# Refining a minibinder against a bacterial CHRD domain-containing protein

The target was a bacterial CHRD domain-containing protein.

Target sequence: MNPGQGIICYDVSAMSIGEVTGVHIHEAPAGVNGPVVVGLTFGSGCVTVDRDLAKDILKNPSDYYINVHTAEFPAGAIRGQLNK

Starting binder sequence: MKFKIEKKTLSNGNHYFSGRFSKPDGSAPYFHDFHVTKKGIYIEIHLMIFLSEKDRKEARKEFEKAKRKFLKELQ

Structure prediction before any mutation:
């Protein structure tokens, strides 16, 4: 086990959303688009990320959002800003 | 271990649920978003961030139990 890493576990589910093409965490405040910082997979899973990134998300969740992309809406069908 | 749940009904009629796992020392926060729309379409996103394996195992177990209970109460 590497103690210098953070782990992000997730469950993403949706009904009647169409074909999902991607799920990501982006870095930006509300109302602003930002770059992908974590790649996720639709469904359930865990990913290992840099410990400093994990700490920043925990300290400043409002600077990050999760986005679900679909074939019909490649820029994103659903966006949710993280909150404390 | 405690799992706290906060519930809001948004101005558009959707339900927003936020869950928070806490240890007695207040560490190991996580995020839980859950939306139910008027058309029966819902999107459920749960995100948990862990800095230790012990916290991950404990939080995941408690979160799954609380999530199932919460979804039953919504129906």
């Amino acid at each position: 086990m590497n103690p210098g890493q953070g782990i992000i576990c997730y469950d993403v589910s949706a009904m009647s959303i169409g074909e999902v093409t991607g799920v990501h965490i982006h870095e930006a405040p509300a109302g602003v688009n930002g770059p992908v910082v974590v790649g996720l997979t639709f469904g359930s899973g865990c990913v290992t990320v840099d410990r400093d990134l994990a700490k920043d998300i925990l300290k400043n969740p409002s600077d990050y959002y999760i986005n679900v992309h679909t074939a019909e809406f490649p820029a994103g069908a659903i966006r949710g800003q993280l909150n404390k | 271990m405690k799992f706290k749940i906060e519930k809001k009904t948004l101005s558009n009629g959707n339900h927003y649920f936020s869950g928070r796992f806490s240890k007695p020392d207040g560490s190991a926060p996580y995020f839980h978003d859950f939306h139910v729309t008027k058309k029966g379409i819902y999107i459920e996103i749960h995100l948990m961030i862990f800095l230790s394996e012990k916290d991950r195992k404990e939080a995941r177990k408690e979160f799954e139990k609380a999530k199932r209970k919460f979804l039953k109460e919504l129906q």

All structures and binding outcomes here were predicted by computation, not measured in experiments.

## Trial 1: Isoleucine 49 to leucine

Mutating binder isoleucine 49 to leucine gave weaker predicted binding than the template, the best design so far (here, the starting design). In strand 4, Ile49 had rested against the target's nonpolar Ile8, Ala54, Ile57 and Leu58. The variant could not be placed reliably. Since leucine is similarly hydrophobic, side-chain shape may have mattered.

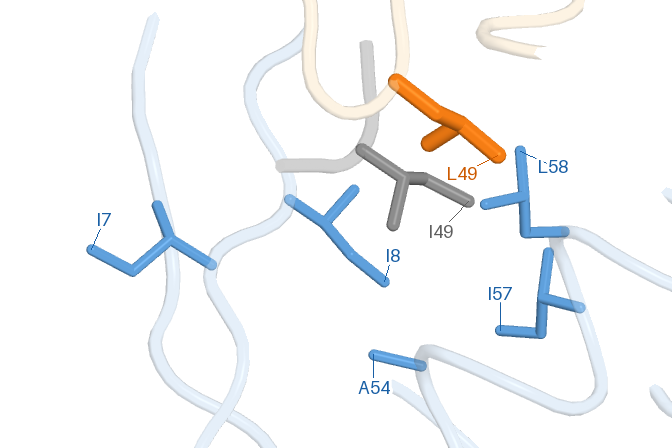
Binder isoleucine 49 (gray) to leucine (orange), with target Ile8, Ala54, Ile57 and Leu58 in blue. Dashes in these pictures mark polar contacts in a single prediction; the text goes by what most predictions agree on, which may be fewer bonds.

## Trial 2: Phenylalanine 31 to methionine

With binder phenylalanine 31 changed to methionine, predicted binding held about steady, and the template was kept. The ring, on strand 3, had touched target Pro61 and Asn83. The variant's position was too uncertain to show whether methionine did the same.

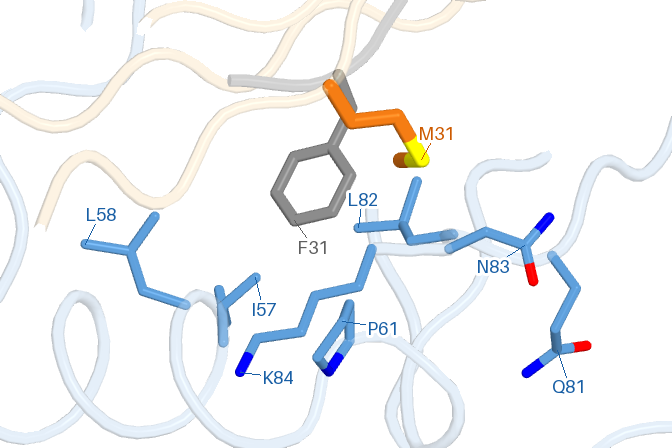
Phenylalanine 31 to methionine, overlaid on the earlier pose, with target Pro61, Leu82 and Asn83.

## Trial 3: Proline 29 to alanine

Changing binder proline 29 to alanine left the modelled hold far tighter, and this variant became the template. Pro29, in strand 3, had leaned on target Leu58, whereas alanine made no lasting contact. Binder Tyr30 and Phe34 now reached target Leu82 and Ile78, respectively, and binder Ile45 traded target Val12 for Val68, although binder Arg20 lost its hydrogen bond to target Lys84. Proline restricts the backbone and lacks an amide hydrogen, so removing it may have let the strand settle better.

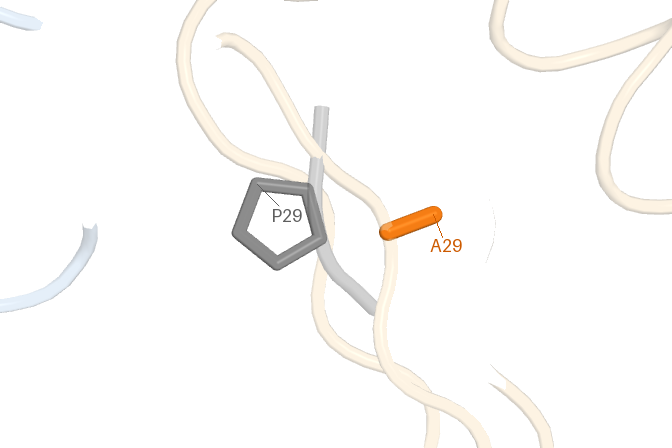
Proline 29 to alanine, with the old binder overlaid on the new pose.

## Trial 4: Isoleucine 49 to tyrosine

Mutating binder isoleucine 49 to tyrosine appeared to leave predicted affinity far lower. The template's isoleucine had nestled among target Ile8, Ile57 and Leu58, but no dependable arrangement emerged for the variant. A large ring with a polar hydroxyl probably suited this hydrophobic patch poorly.

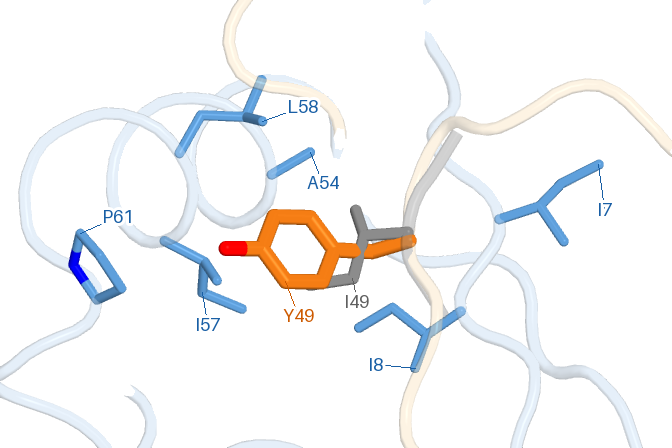
Isoleucine 49 to tyrosine, with target Ile8, Ile57 and Leu58.

## Trial 5: Alanine 28 to tyrosine

The binder was altered from alanine 28 to tyrosine, and its computed grip loosened greatly. This loop alanine had only grazed target Leu58. The variant had no trustworthy placement, so crowding by the ring remained only a plausible explanation.

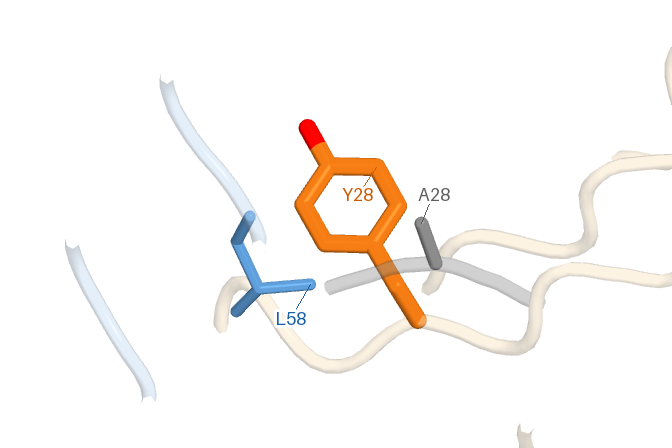
Alanine 28 to tyrosine, with target Leu58.

## Trial 6: Isoleucine 49 to leucine

According to the model, binder isoleucine 49 to leucine, now made in the Ala29 template, decreased binding. Leucine retained the contacts with target Ile8, Ile57 and Leu58, but neighbouring binder Phe50 lost touch with target Lys55. The different branching may have disturbed the local fit.

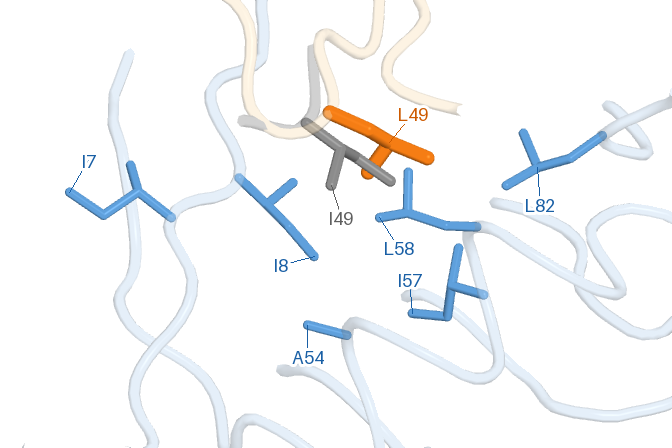
Isoleucine 49 to leucine, with target Ile8, Ile57, Leu58 and Leu82.

## Trial 7: Isoleucine 49 to valine

Binder isoleucine 49 to valine was evaluated, and the variant was predicted to bind more weakly than the template. Valine still met target Ile8 and Leu58 but exchanged Ile57 for Ala54. Although branched like isoleucine, it is a carbon smaller and presumably filled the site less completely.

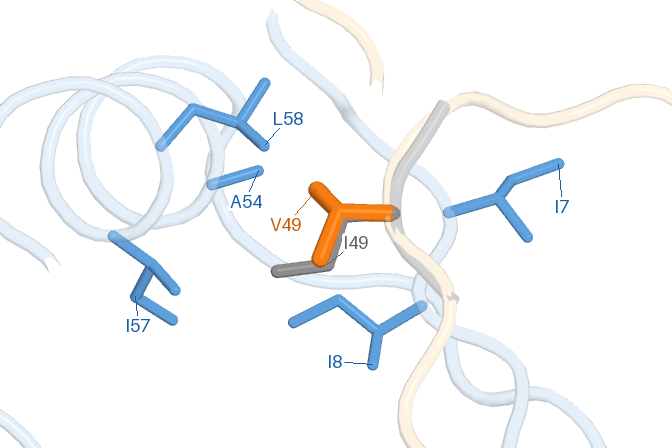
Isoleucine 49 to valine, with target Ile8, Ala54, Ile57 and Leu58.

## Trial 8: Lysine 4 to arginine

For binder lysine 4 to arginine, the prediction was that binding held about steady, so the template stayed. Both positively charged residues merely brushed target Lys84 from strand 1. Binder Ile45 regained contact with target Val12, without evident benefit.

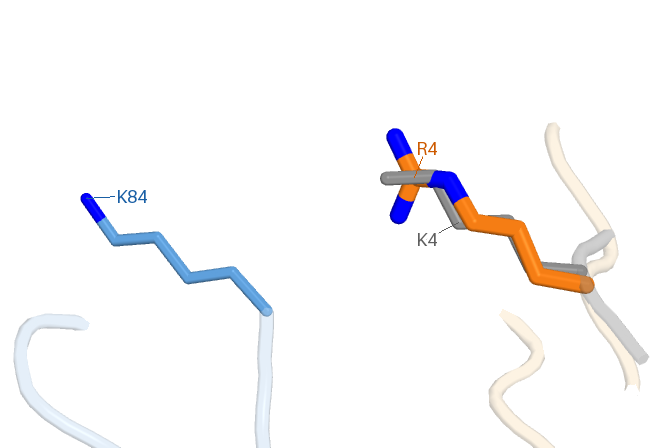
Lysine 4 to arginine, with target Lys84.

## Trial 9: Alanine 28 to valine

Changing binder alanine 28 to valine left the predicted hold looser than the template's. Valine pressed against target Leu58, which alanine had hardly reached. Despite some new contacts elsewhere, binder Glu44 lost a hydrogen bond to target Ser13, and binder Phe50 left target Lys55. The extra bulk may have nudged the binder out of position.

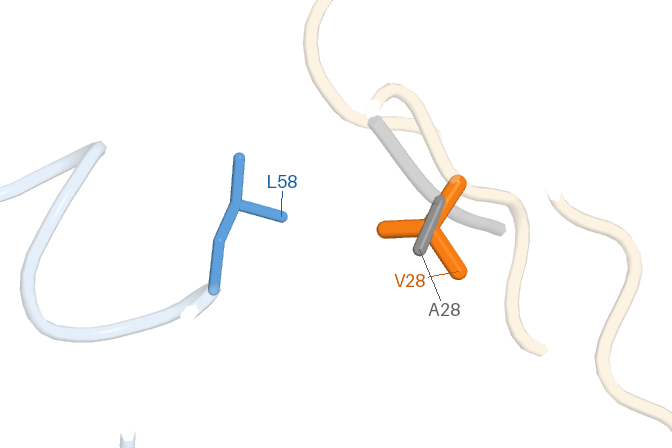
Alanine 28 to valine, with target Leu58.

## Trial 10: Methionine 48 to phenylalanine

Mutating binder methionine 48 to phenylalanine appeared to leave computed affinity higher, and the mutation was carried forward. This strand 4 position kept its backbone hydrogen bond and packing with target Cys9, and now also reached target Tyr10. The broad, rigid ring probably covered that strand better. Elsewhere, binder Phe31 replaced Tyr30 against target Pro61 and Leu82.

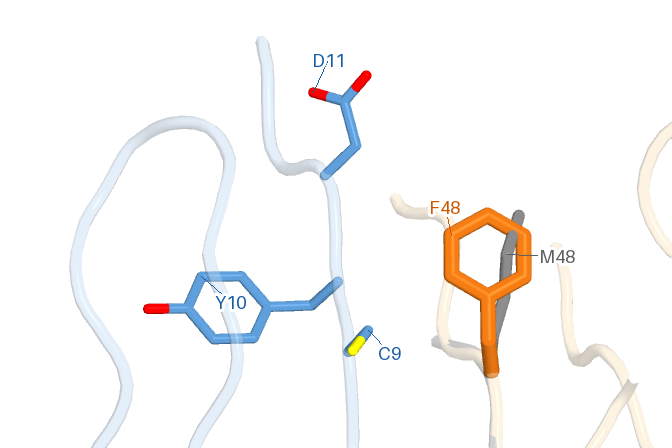
Methionine 48 to phenylalanine, with target Cys9, Tyr10 and Asp11.

## Trial 11: Phenylalanine 50 to aspartate

The binder was altered from phenylalanine 50 to aspartate, and its expected grip stayed much as it was, so the template was retained. The loop phenylalanine had lain against target Gly6, Ala54 and Leu58. Aspartate instead touched target Gly4 and hydrogen-bonded to the backbone of Gly6 and Ile7. These polar interactions may have offset the lost hydrophobic packing.

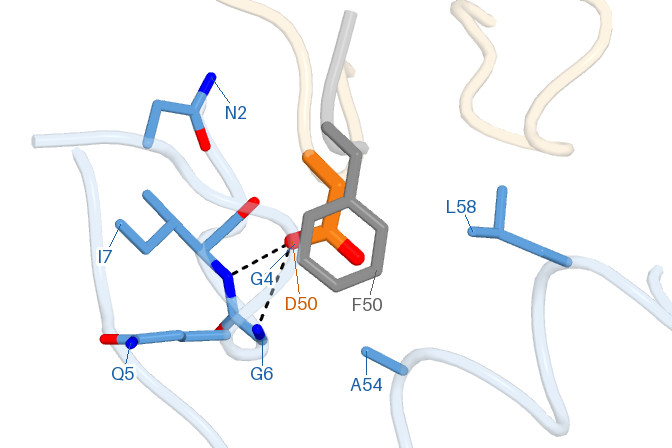
Phenylalanine 50 to aspartate, with target Gly4, Gly6, Ile7, Ala54 and Leu58.

## Trial 12: Tyrosine 42 to lysine

According to the model, binder tyrosine 42 to lysine left binding essentially unaffected, and it was not adopted. Both residues, in strand 4, lay against target Met15 and paired with its backbone. Such pairing needs no aromatic ring, which may explain the tolerance.

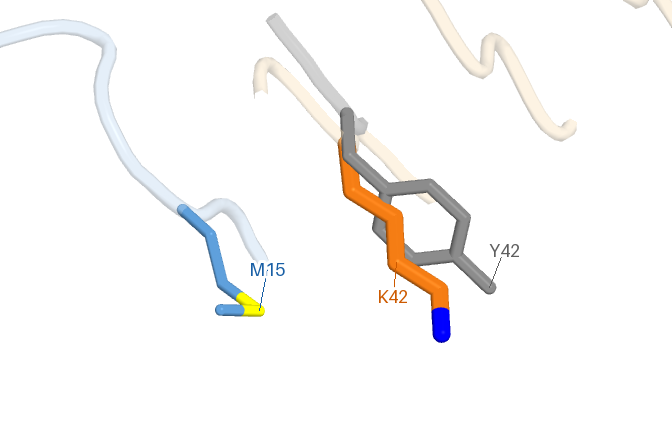
Tyrosine 42 to lysine, with target Met15.

## Trial 13: Aspartate 33 to glutamine

Binder aspartate 33 to glutamine gave stronger predicted binding, and this variant became the template. From strand 3, aspartate had scarcely reached target Gly80 and Gln81. Glutamine hydrogen-bonded to the backbone of both and rested on Gly80. Its longer, neutral side chain can donate hydrogen bonds, which probably suited this stretch of backbone. Binder Asn14 and Ser18 also gained bonds to the target backbone at Ala77 and Gln81, respectively.

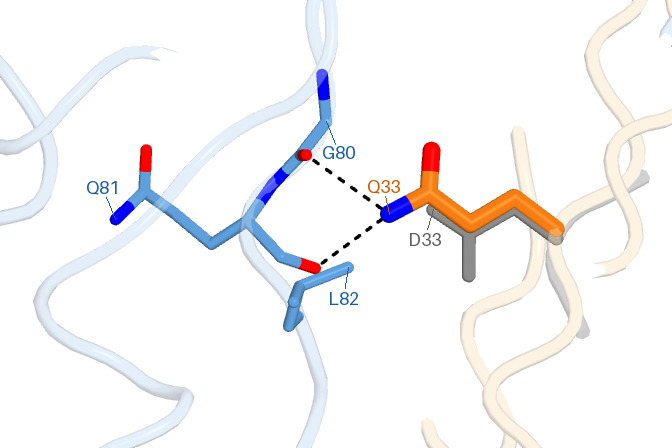
Aspartate 33 to glutamine, with target Gly80, Gln81 and Leu82.

## Trial 14: Tyrosine 42 to tryptophan

With binder tyrosine 42 changed to tryptophan, predicted binding deteriorated sharply. Tryptophan preserved the backbone pairing with target Met15 and added packing across Ser13, Ala14 and Met15. However, binder Asn14 and Ser18 lost their recently gained hydrogen bonds. Accommodating the bulky ring may have shifted the wider interface.

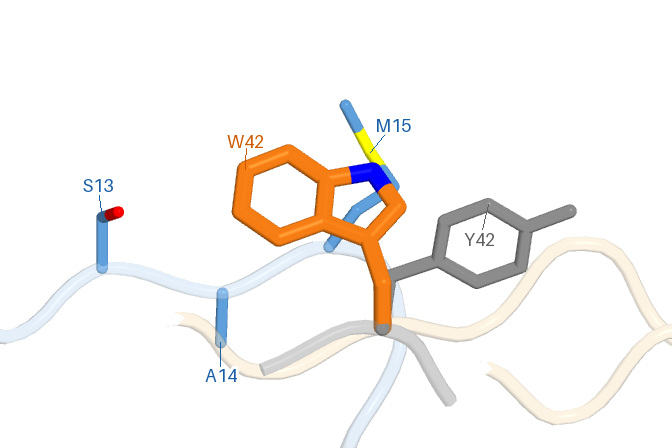
Tyrosine 42 to tryptophan, with target Ser13, Ala14 and Met15.

## Trial 15: Glutamine 33 to phenylalanine

Changing binder glutamine 33 to phenylalanine left the modelled hold looser. The hydrogen bonds to target Gly80 and Gln81 disappeared, and the ring found no stable partner. This supported the inference that the position benefited from a hydrogen-bond donor rather than from size alone.

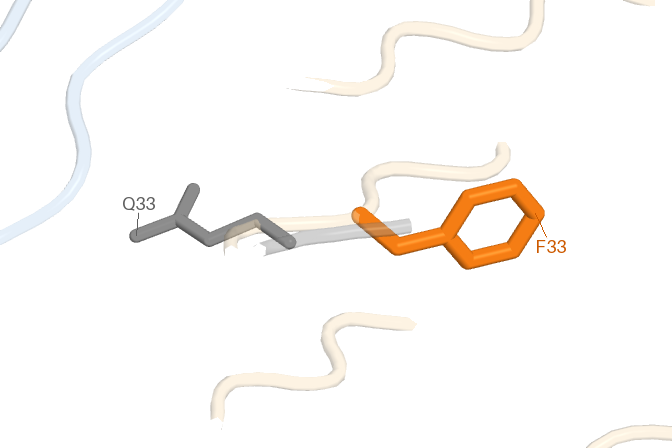
Glutamine 33 to phenylalanine, with the old binder overlaid on the new pose.

## Trial 16: Alanine 28 to valine

Mutating binder alanine 28 to valine in the Gln33 template appeared to leave predicted affinity far lower. Valine again made closer contact with target Leu58, and binder Tyr30 and His32 reached target Leu82. However, binder Lys4, Asn14 and Tyr16 lost contacts with target Asn83, Ala77 and Gly80, respectively, again suggesting that bulk here displaced other parts of the binder.

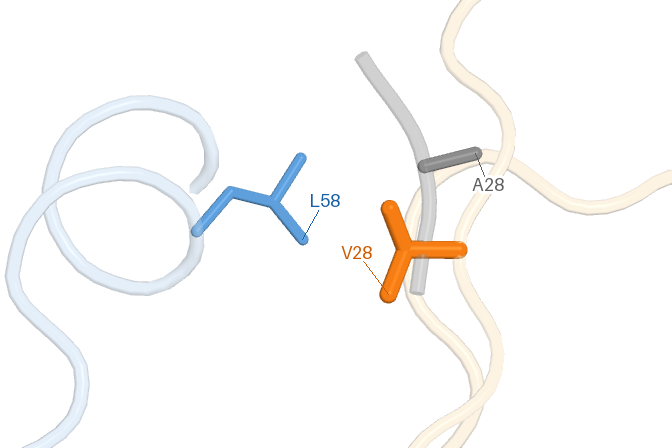
Alanine 28 to valine, with target Leu58.

## The final design

The best design came from trial 13 and combined proline 29 to alanine, methionine 48 to phenylalanine and aspartate 33 to glutamine. It was predicted to bind far better than the starting design, with a confidently modelled interface.

Final binder sequence: MKFKIEKKTLSNGNHYFSGRFSKPDGSAAYFHQFHVTKKGIYIEIHLFIFLSEKDRKEARKEFEKAKRKFLKELQ

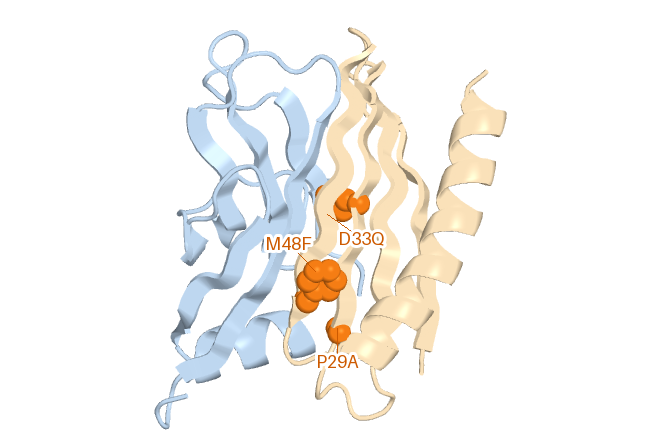
The final complex, with the target pale blue, the binder pale orange and the mutated side chains as orange spheres.

## What this target wants from a binder

The predictions favored a binder strand paired with the target's, joining the backbones of binder residues 42, 44, 46 and 48 to target Met15, Ser13, Asp11 and Cys9. Between them, binder Ile43, Ile45 and Leu47, which were never varied, covered hydrophobic target residues including Ile78, Val12 and Ile8. Isoleucine was preferred at binder position 49, against target Ile8, Ile57 and Leu58, and phenylalanine at 48, against target Cys9 and Tyr10.

On binder strand 3, the predictions favored alanine over proline at 29, and glutamine at 33 to hydrogen-bond with the target backbone at Gly80 and Gln81. Arginine at binder position 4, lysine at 42 and aspartate at 50 were tolerated, as was methionine at 31, though its placement was uncertain.

The predictions argued against enlarging binder Ala28, placing tryptophan at 42 or phenylalanine at 33, and substituting leucine, valine or tyrosine at 49. Extra local packing was no guarantee of better predicted binding, and had to be weighed against contacts lost across the rest of the interface.